Fitting a minibinder to a Streptomyces DUF222 protein

An arginine on one strand of the target, a DUF222 domain-containing protein from Streptomyces, meets acidic, aliphatic and aromatic side chains of an 80-residue minibinder. All structures and binding effects here are computed, with a model rating each interface, and none is measured.

Target: MSELPPDLPRLRTLGHWLVLSLDRVRERIAEVETREAALRPVRPRPEGPGWVLSFLLEGGRPIADSIHIGDCRLAARHRRPLSRDEARRALTNGGIRACDICRPDSALGILD

Starting binder: SNHLYKPFSLNFPDGNSFTIYMFKDKKGRDYMFDIEKENGTYTIYISVDGDPDWIMVDSGLKSEKEAVAIIEMIKKELNQ

Modelled complex:
């Protein structure tokens, strides 16, 4: 592993700049979202939980584990939300299994 | 190194895709990085410790290389 500078003040400065950089990005996103919301019609969002791809971590590598309906309690902690098209592709061509309990495959109409 | 860090990717016929990197820091916190390609540009999201409220780190990037370079820089800082 490459070492950071040994002096504490430089290490603290680097950490501070990362936090500030993240905060600035969040502020800019909020500004753009506000501007865009004022300009486009309001659309109702689907209230359903959607779909998630659940991951396990092995040696720093993400291993795609299973797909769930988004509020499934069996989904692992590390989850990436999926659109309907993403979920269908992950199940049909991605080699990723569907949860046996929440049955996203049935909900997507893949089995029948 | 790269073979210890192979990501997961899913590609779609319309040219969109996403790529997931995961990382655990020295304090035991887990991070997910999601590089989304949409309409020819890349956006980076991060989730800390499984938080469902993903944070956008950067957007409008022109290449996956740029996105990965940003992620590697963030990873190095988080692994303190």

That arginine is R80. Beside it, target L53, F55, P62, A64 and I96 form a nonpolar patch, while a target loop carries R40, R43 and R45. Each round makes a pair of binder edits to the reference, the best design so far.

Round 1 makes M56Q in strand 5 and E77L in the helix, where neither original residue steadily touches the target. Predicted binding is essentially unchanged, and the start remains the reference. Q56 only grazes target R40 and P41.

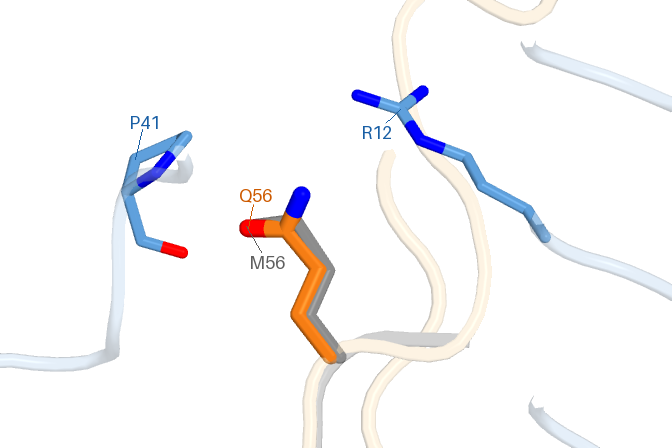
M56Q near target R12 and P41, with the old side chain gray, the new one orange and target residues blue. Here and below, any dashes link polar atoms that lie close in one sampled model; the description keeps to bonds found in a majority of the models.

Round 2 pairs E77L with W54E, replacing a loop tryptophan that lies against target R80 and P81. The variant ranks about level and is set aside. E54 forms a salt bridge and a backbone hydrogen bond with target R43, perhaps offsetting the lost aromatic packing.

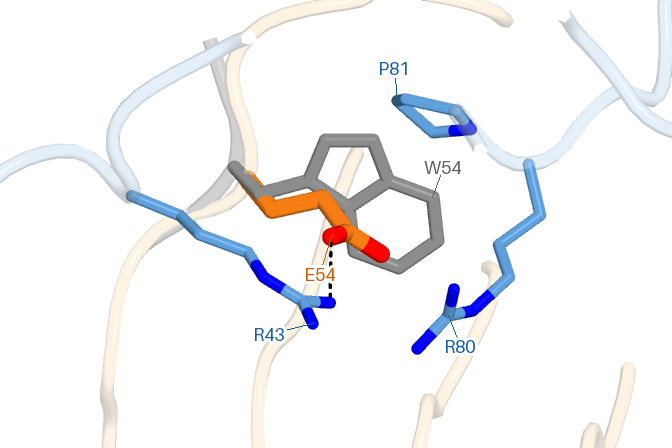
W54E with target R43, R80 and P81.

Round 3 introduces E38R and I55R, in strands 3 and 5, at positions lacking stable target contact. The modelled interface improves, and this becomes the reference. R55 lies along target A38, R40 and V42, hydrogen bonding to the backbone of A38 and R40. Arginine's reach toward backbone carbonyls is a likely reason, although E38R, still out of contact, is not tested separately.

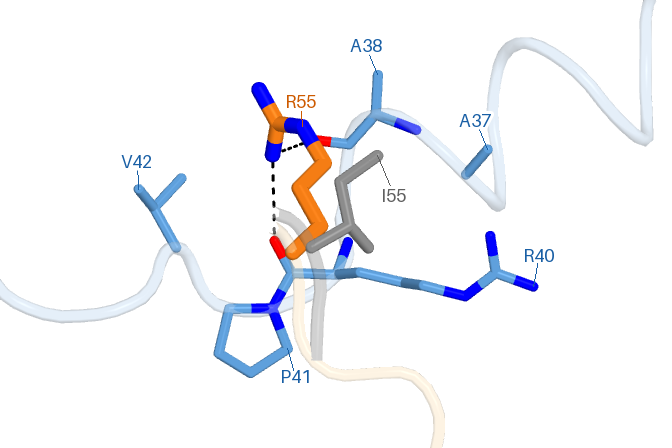
I55R with target A38, R40 and V42.

In round 4, D34A and E36S remove strand 3 acids that both pair with target R80, D34 also reaching R43. The variant scores far below the reference, and the model cannot place it reliably. These arginines probably need a countercharge.

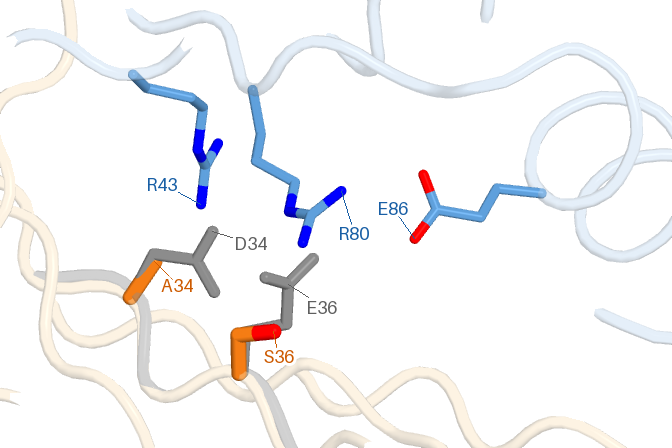
D34A and E36S overlaid on the earlier pose, with target R43, R80 and E86.

Round 5 combines L10P, at a strand 1 leucine touching target A90, with D53E, at a loop aspartate touching target V42 and pairing with R45. It ranks worse. P10 loses contact, and E53 keeps V42 but drops the salt bridge. Proline may distort the strand, or the longer acid may misplace its charge.

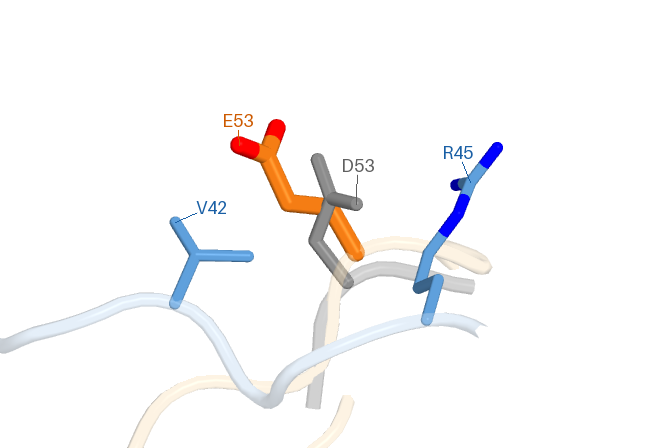
D53E with target V42 and R45.

Round 6 makes S1H at the free terminus and F8W at a strand 1 ring seated in the nonpolar patch. Predicted binding is reduced. W8 touches the same target residues, so its contacts offer no clear explanation, though the larger ring may fit less comfortably.

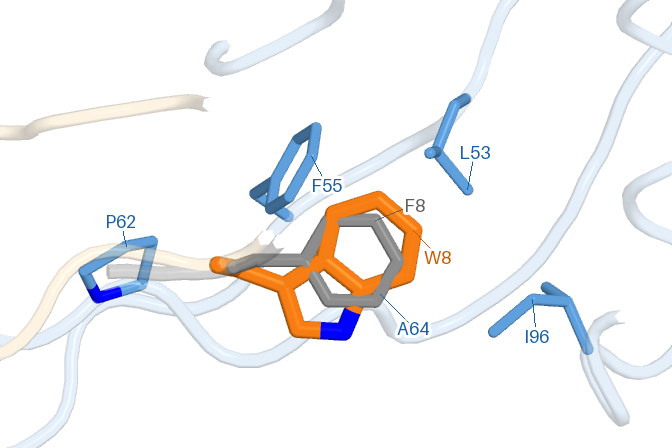
F8W with target L53, F55, P62, A64 and I96.

Round 7 edits strand 1 with P7V and F12D. The proline only brushes target P62, while the phenylalanine rests on E86 and R89. The variant scores above the reference and replaces it. V7 packs against target F55, P62, I63 and A64, whereas D12 just reaches R89. Valine plausibly suits both the strand and the nonpolar surface, but either edit could contribute.

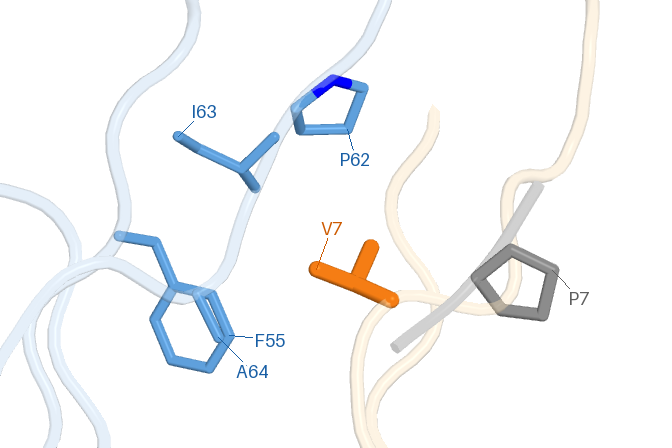
P7V with target F55, P62, I63 and A64.

Round 8 applies F8S to the ring on target L53, A64 and I96, and R55E to the arginine bonded to the target backbone at A38 and R40. The modelled interface deteriorates sharply. S8 touches only F55, and E55 trades those hydrogen bonds for a salt bridge with R40. The new charge pair apparently cannot repay the combined losses.

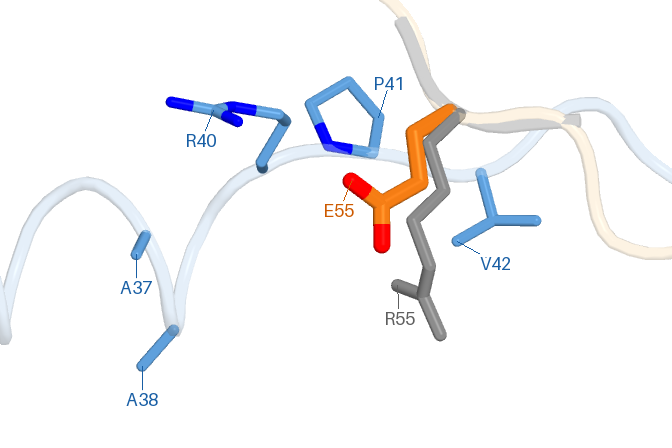
R55E with target A38, R40 and V42.

Round 9 tries Y45E, in strand 4 against target R43, and D49W, in a loop whose backbone bonds to target R77. The design ranks far worse. E45 loses contact, W49 settles against target F55, L57 and their neighbors, and the binder shifts. The tryptophan may be competing for surface that other binder residues already cover.

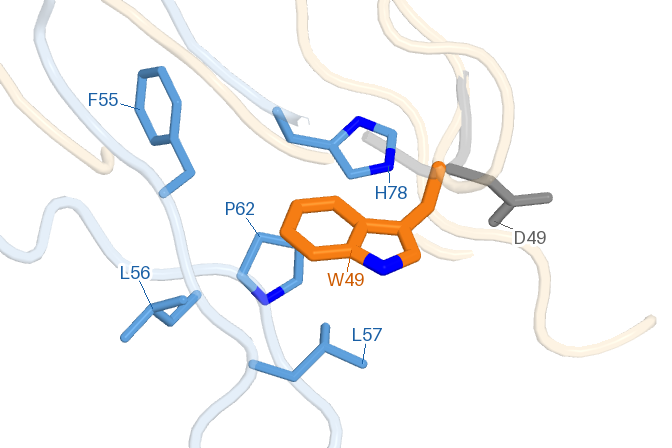
D49W with target F55, L56, L57, P62 and H78.

Round 10 makes D30R, in strand 3 against target L57 and H78, and R55K, at the arginine holding target A38 and R40. It scores below the reference. R30 keeps the same neighbors, but K55 retains only V42. Positive charge alone seems unable to reproduce arginine's hydrogen bonds, although the charge reversal at position 30 may also cost something.

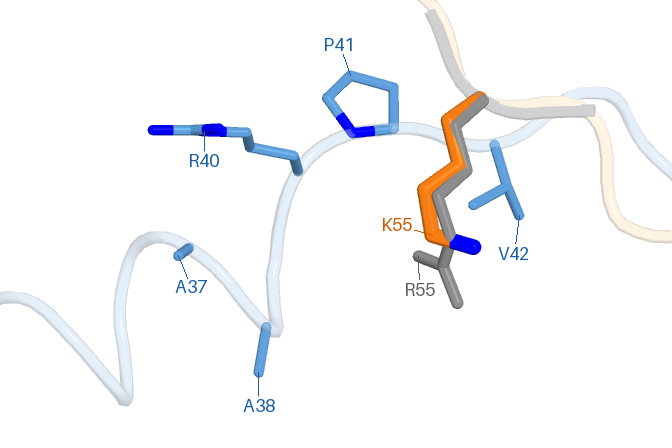
R55K with target A38, R40 and V42.

In round 11, I20Q changes a strand 2 residue lying between target F55 and R80, and D49T changes the loop residue bonded to R77. Predicted binding is greatly reduced, with no dependable pose. Burying a polar amide could be responsible, as could a branched residue in the loop.

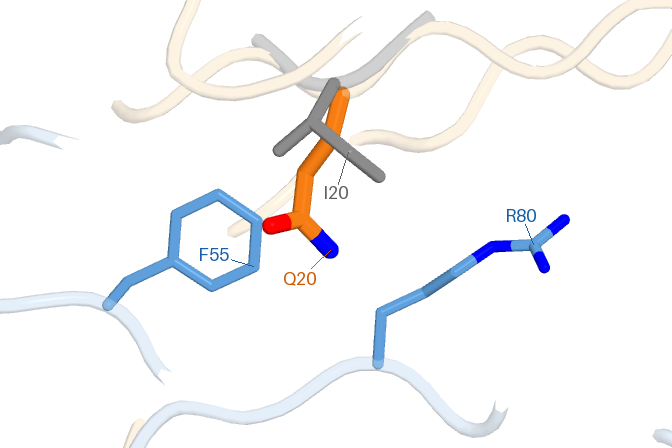
I20Q overlaid on the earlier pose, with target F55 and R80.

Round 12 joins D30N, beside target L57 and H78, to D34W, at the acid bridging R43 and R80. This variant ranks far worse, and its placement is uncertain. A bulky neutral ring is probably a poor partner for the arginines that aspartate held.

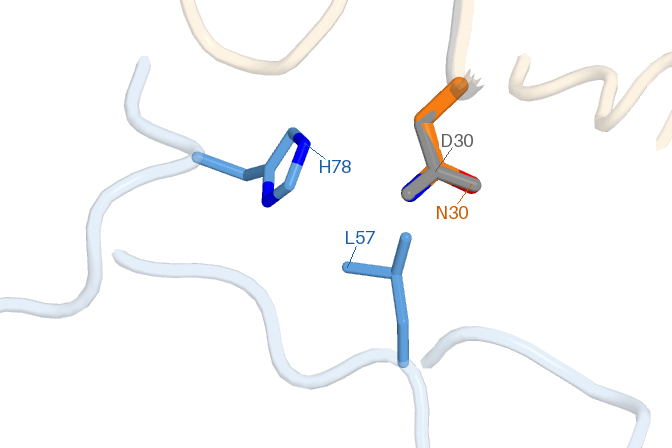
D30N overlaid on the earlier pose, with target L57 and H78.

Round 13 tests M32W, in strand 3 on target F55 and H78, with V57E, in strand 5 just within reach of R40. The ranking hardly moves, so the reference stays. W32 adds target P62 and E57 pairs with R40, but binder D30 loses its packing, which may cancel the gains.

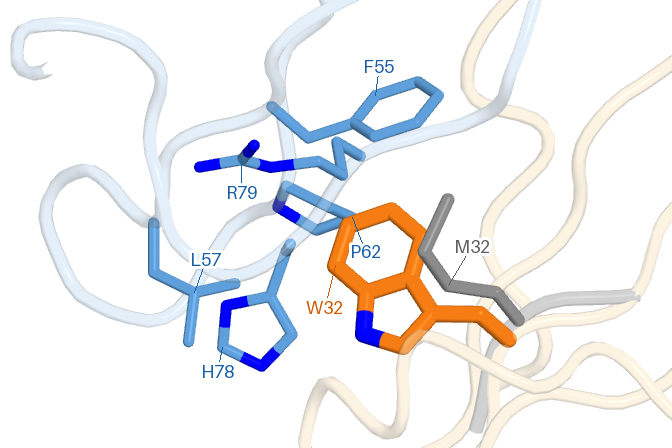
M32W with target F55, P62 and H78.

Round 14 alters the ring on target L53, A64 and I96 with F8Y, and the strand 2 ring on R80, L82 and E86 with F18N. Predicted binding is about the same, and neither edit is kept. Y8 preserves the packing and bonds to the backbone of target G94, while N18 holds only R80. A gain and a loss may balance.

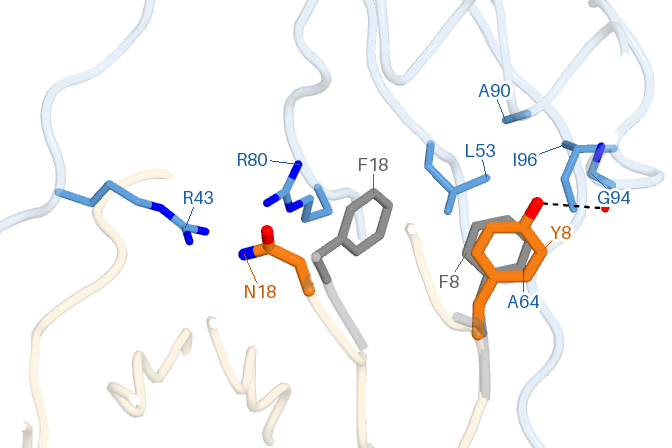
F8Y and F18N with target L53, A64, R80, G94 and I96.

Round 15 makes L10F, against target E86, R89 and A90, and R55A, against A38, R40 and V42. The modelled interface deteriorates. F10 gives up A90, and A55 scarcely reaches V42. Losing the arginine's hydrogen bonds is again a plausible cause, though not an isolated one.

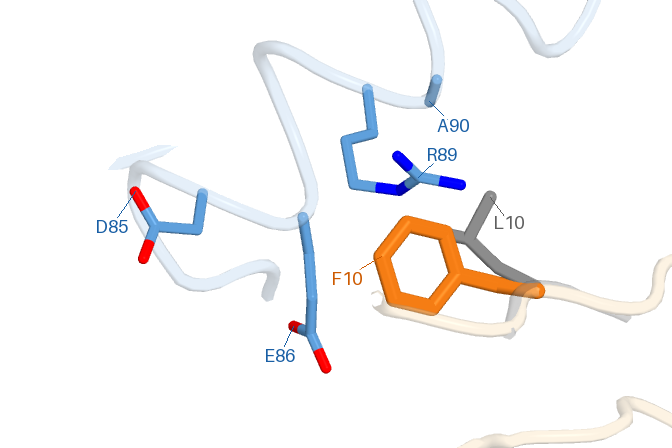
L10F with target D85, E86, R89 and A90.

In round 16, K6A and N11Y replace strand 1 residues that lightly touch target R61 and R89, respectively. The variant scores far below the reference and finds no convincing pose. Such faint original contacts do not explain the drop.

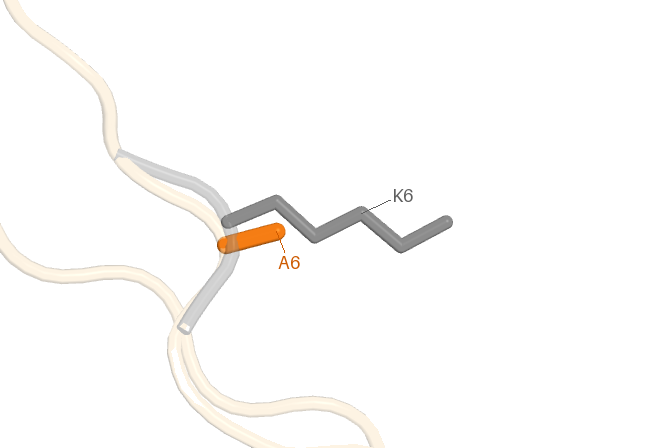
K6A overlaid on the earlier pose, with no target residue near enough to draw.

Round 17 places N2H near the terminus and I46E in strand 4, where neither old residue has a lasting target contact. The design ranks better and becomes the reference. H2 stays clear, while E46 forms a salt bridge with target R40. Binder M56 also bonds to R40 through its backbone, and binder E36 pairs with R43. Closer charge matching along the target loop is the likely benefit.

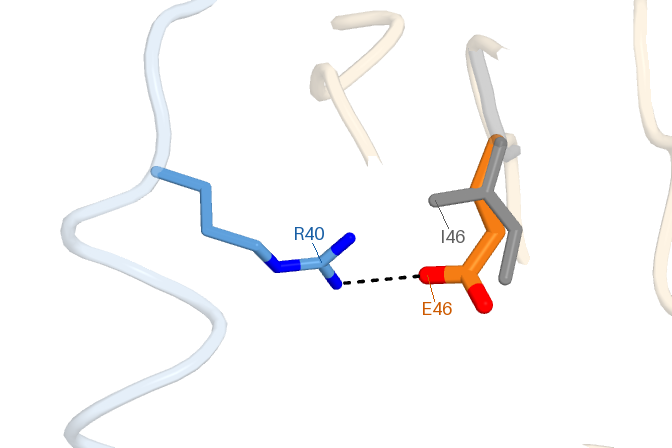
I46E with target R40.

Round 18 couples P13D, at a loop proline on target R89, with D34L, at the partner of R43 and R80. Predicted binding is much reduced, and no reliable pose emerges. Leucine resembles aspartate in shape but lacks its charge. Every variant without D34 fares this way, suggesting that the acid matters, although each carries a second edit.

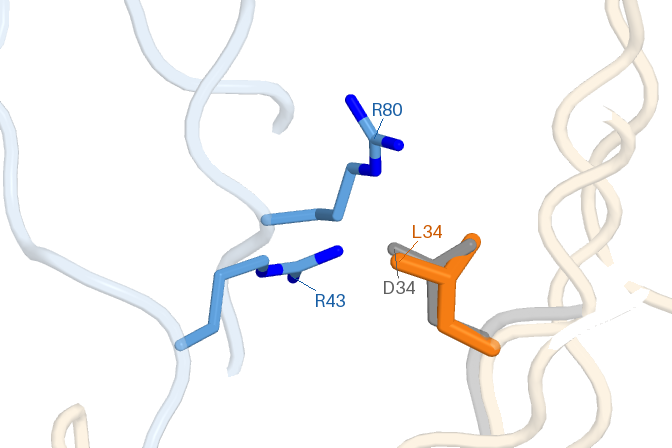
D34L overlaid on the earlier pose, with target R43 and R80.

Round 19 makes D30N and D49Q, neutralizing residues hydrogen bonded to target H78 and R77, respectively. The variant ranks alongside the reference, which is retained. N30 packs against L57 and H78, and Q49 keeps the bond to R77, presumably because it comes from the binder's backbone and needs no charge.

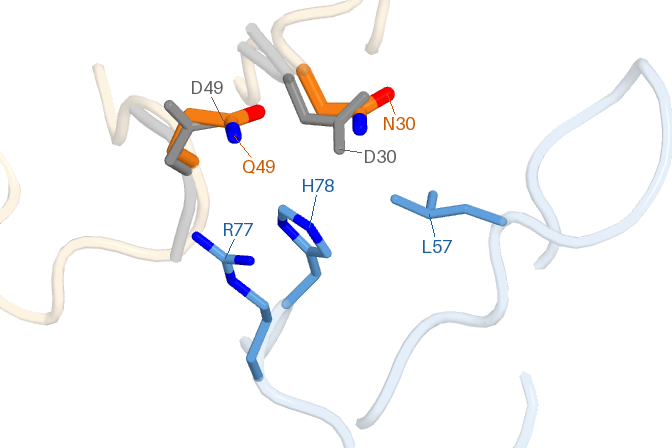
D30N and D49Q with target L57, R77 and H78.

The best design overall comes from round 17 and carries N2H, P7V, F12D, E38R, I46E and I55R. It ranks far better than the start, with a confidently predicted interface.

Final binder: SHHLYKVFSLNDPDGNSFTIYMFKDKKGRDYMFDIEKRNGTYTIYESVDGDPDWRMVDSGLKSEKEAVAIIEMIKKELNQ

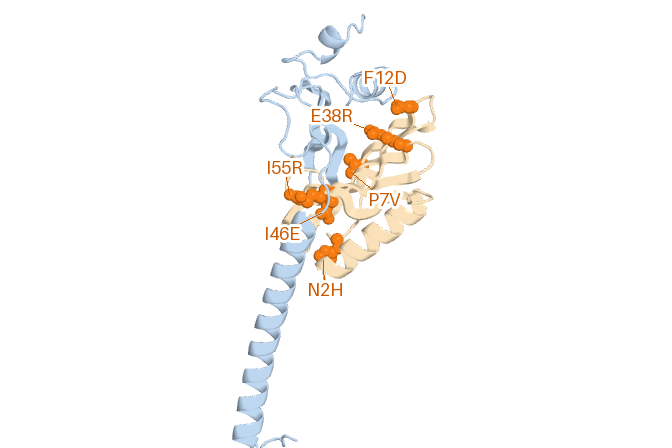
The final complex, with the target pale blue, the binder pale orange and side chains that differ from the start as orange spheres.

Against this target, the predictions favor acids facing the arginines: binder D34 and E36 at target R43 and R80, E46 at R40, and D53 at R45. Binder position 55 is an exception, where arginine is preferred, apparently for its hydrogen bonds to the target backbone. Positions 30 and 49 tolerate neutral amides.

Over the nonpolar patch, they favor valine at binder position 7, phenylalanine or perhaps tyrosine at 8, and hydrophobic side chains at 20, 22 and 32, with leucine at 10 against the target helix. With the caution that edits came in pairs, they argue against removing the strand 3 acids, replacing R55, or introducing serine or tryptophan at 8, proline at 10, a polar residue at 20 or tryptophan at 49.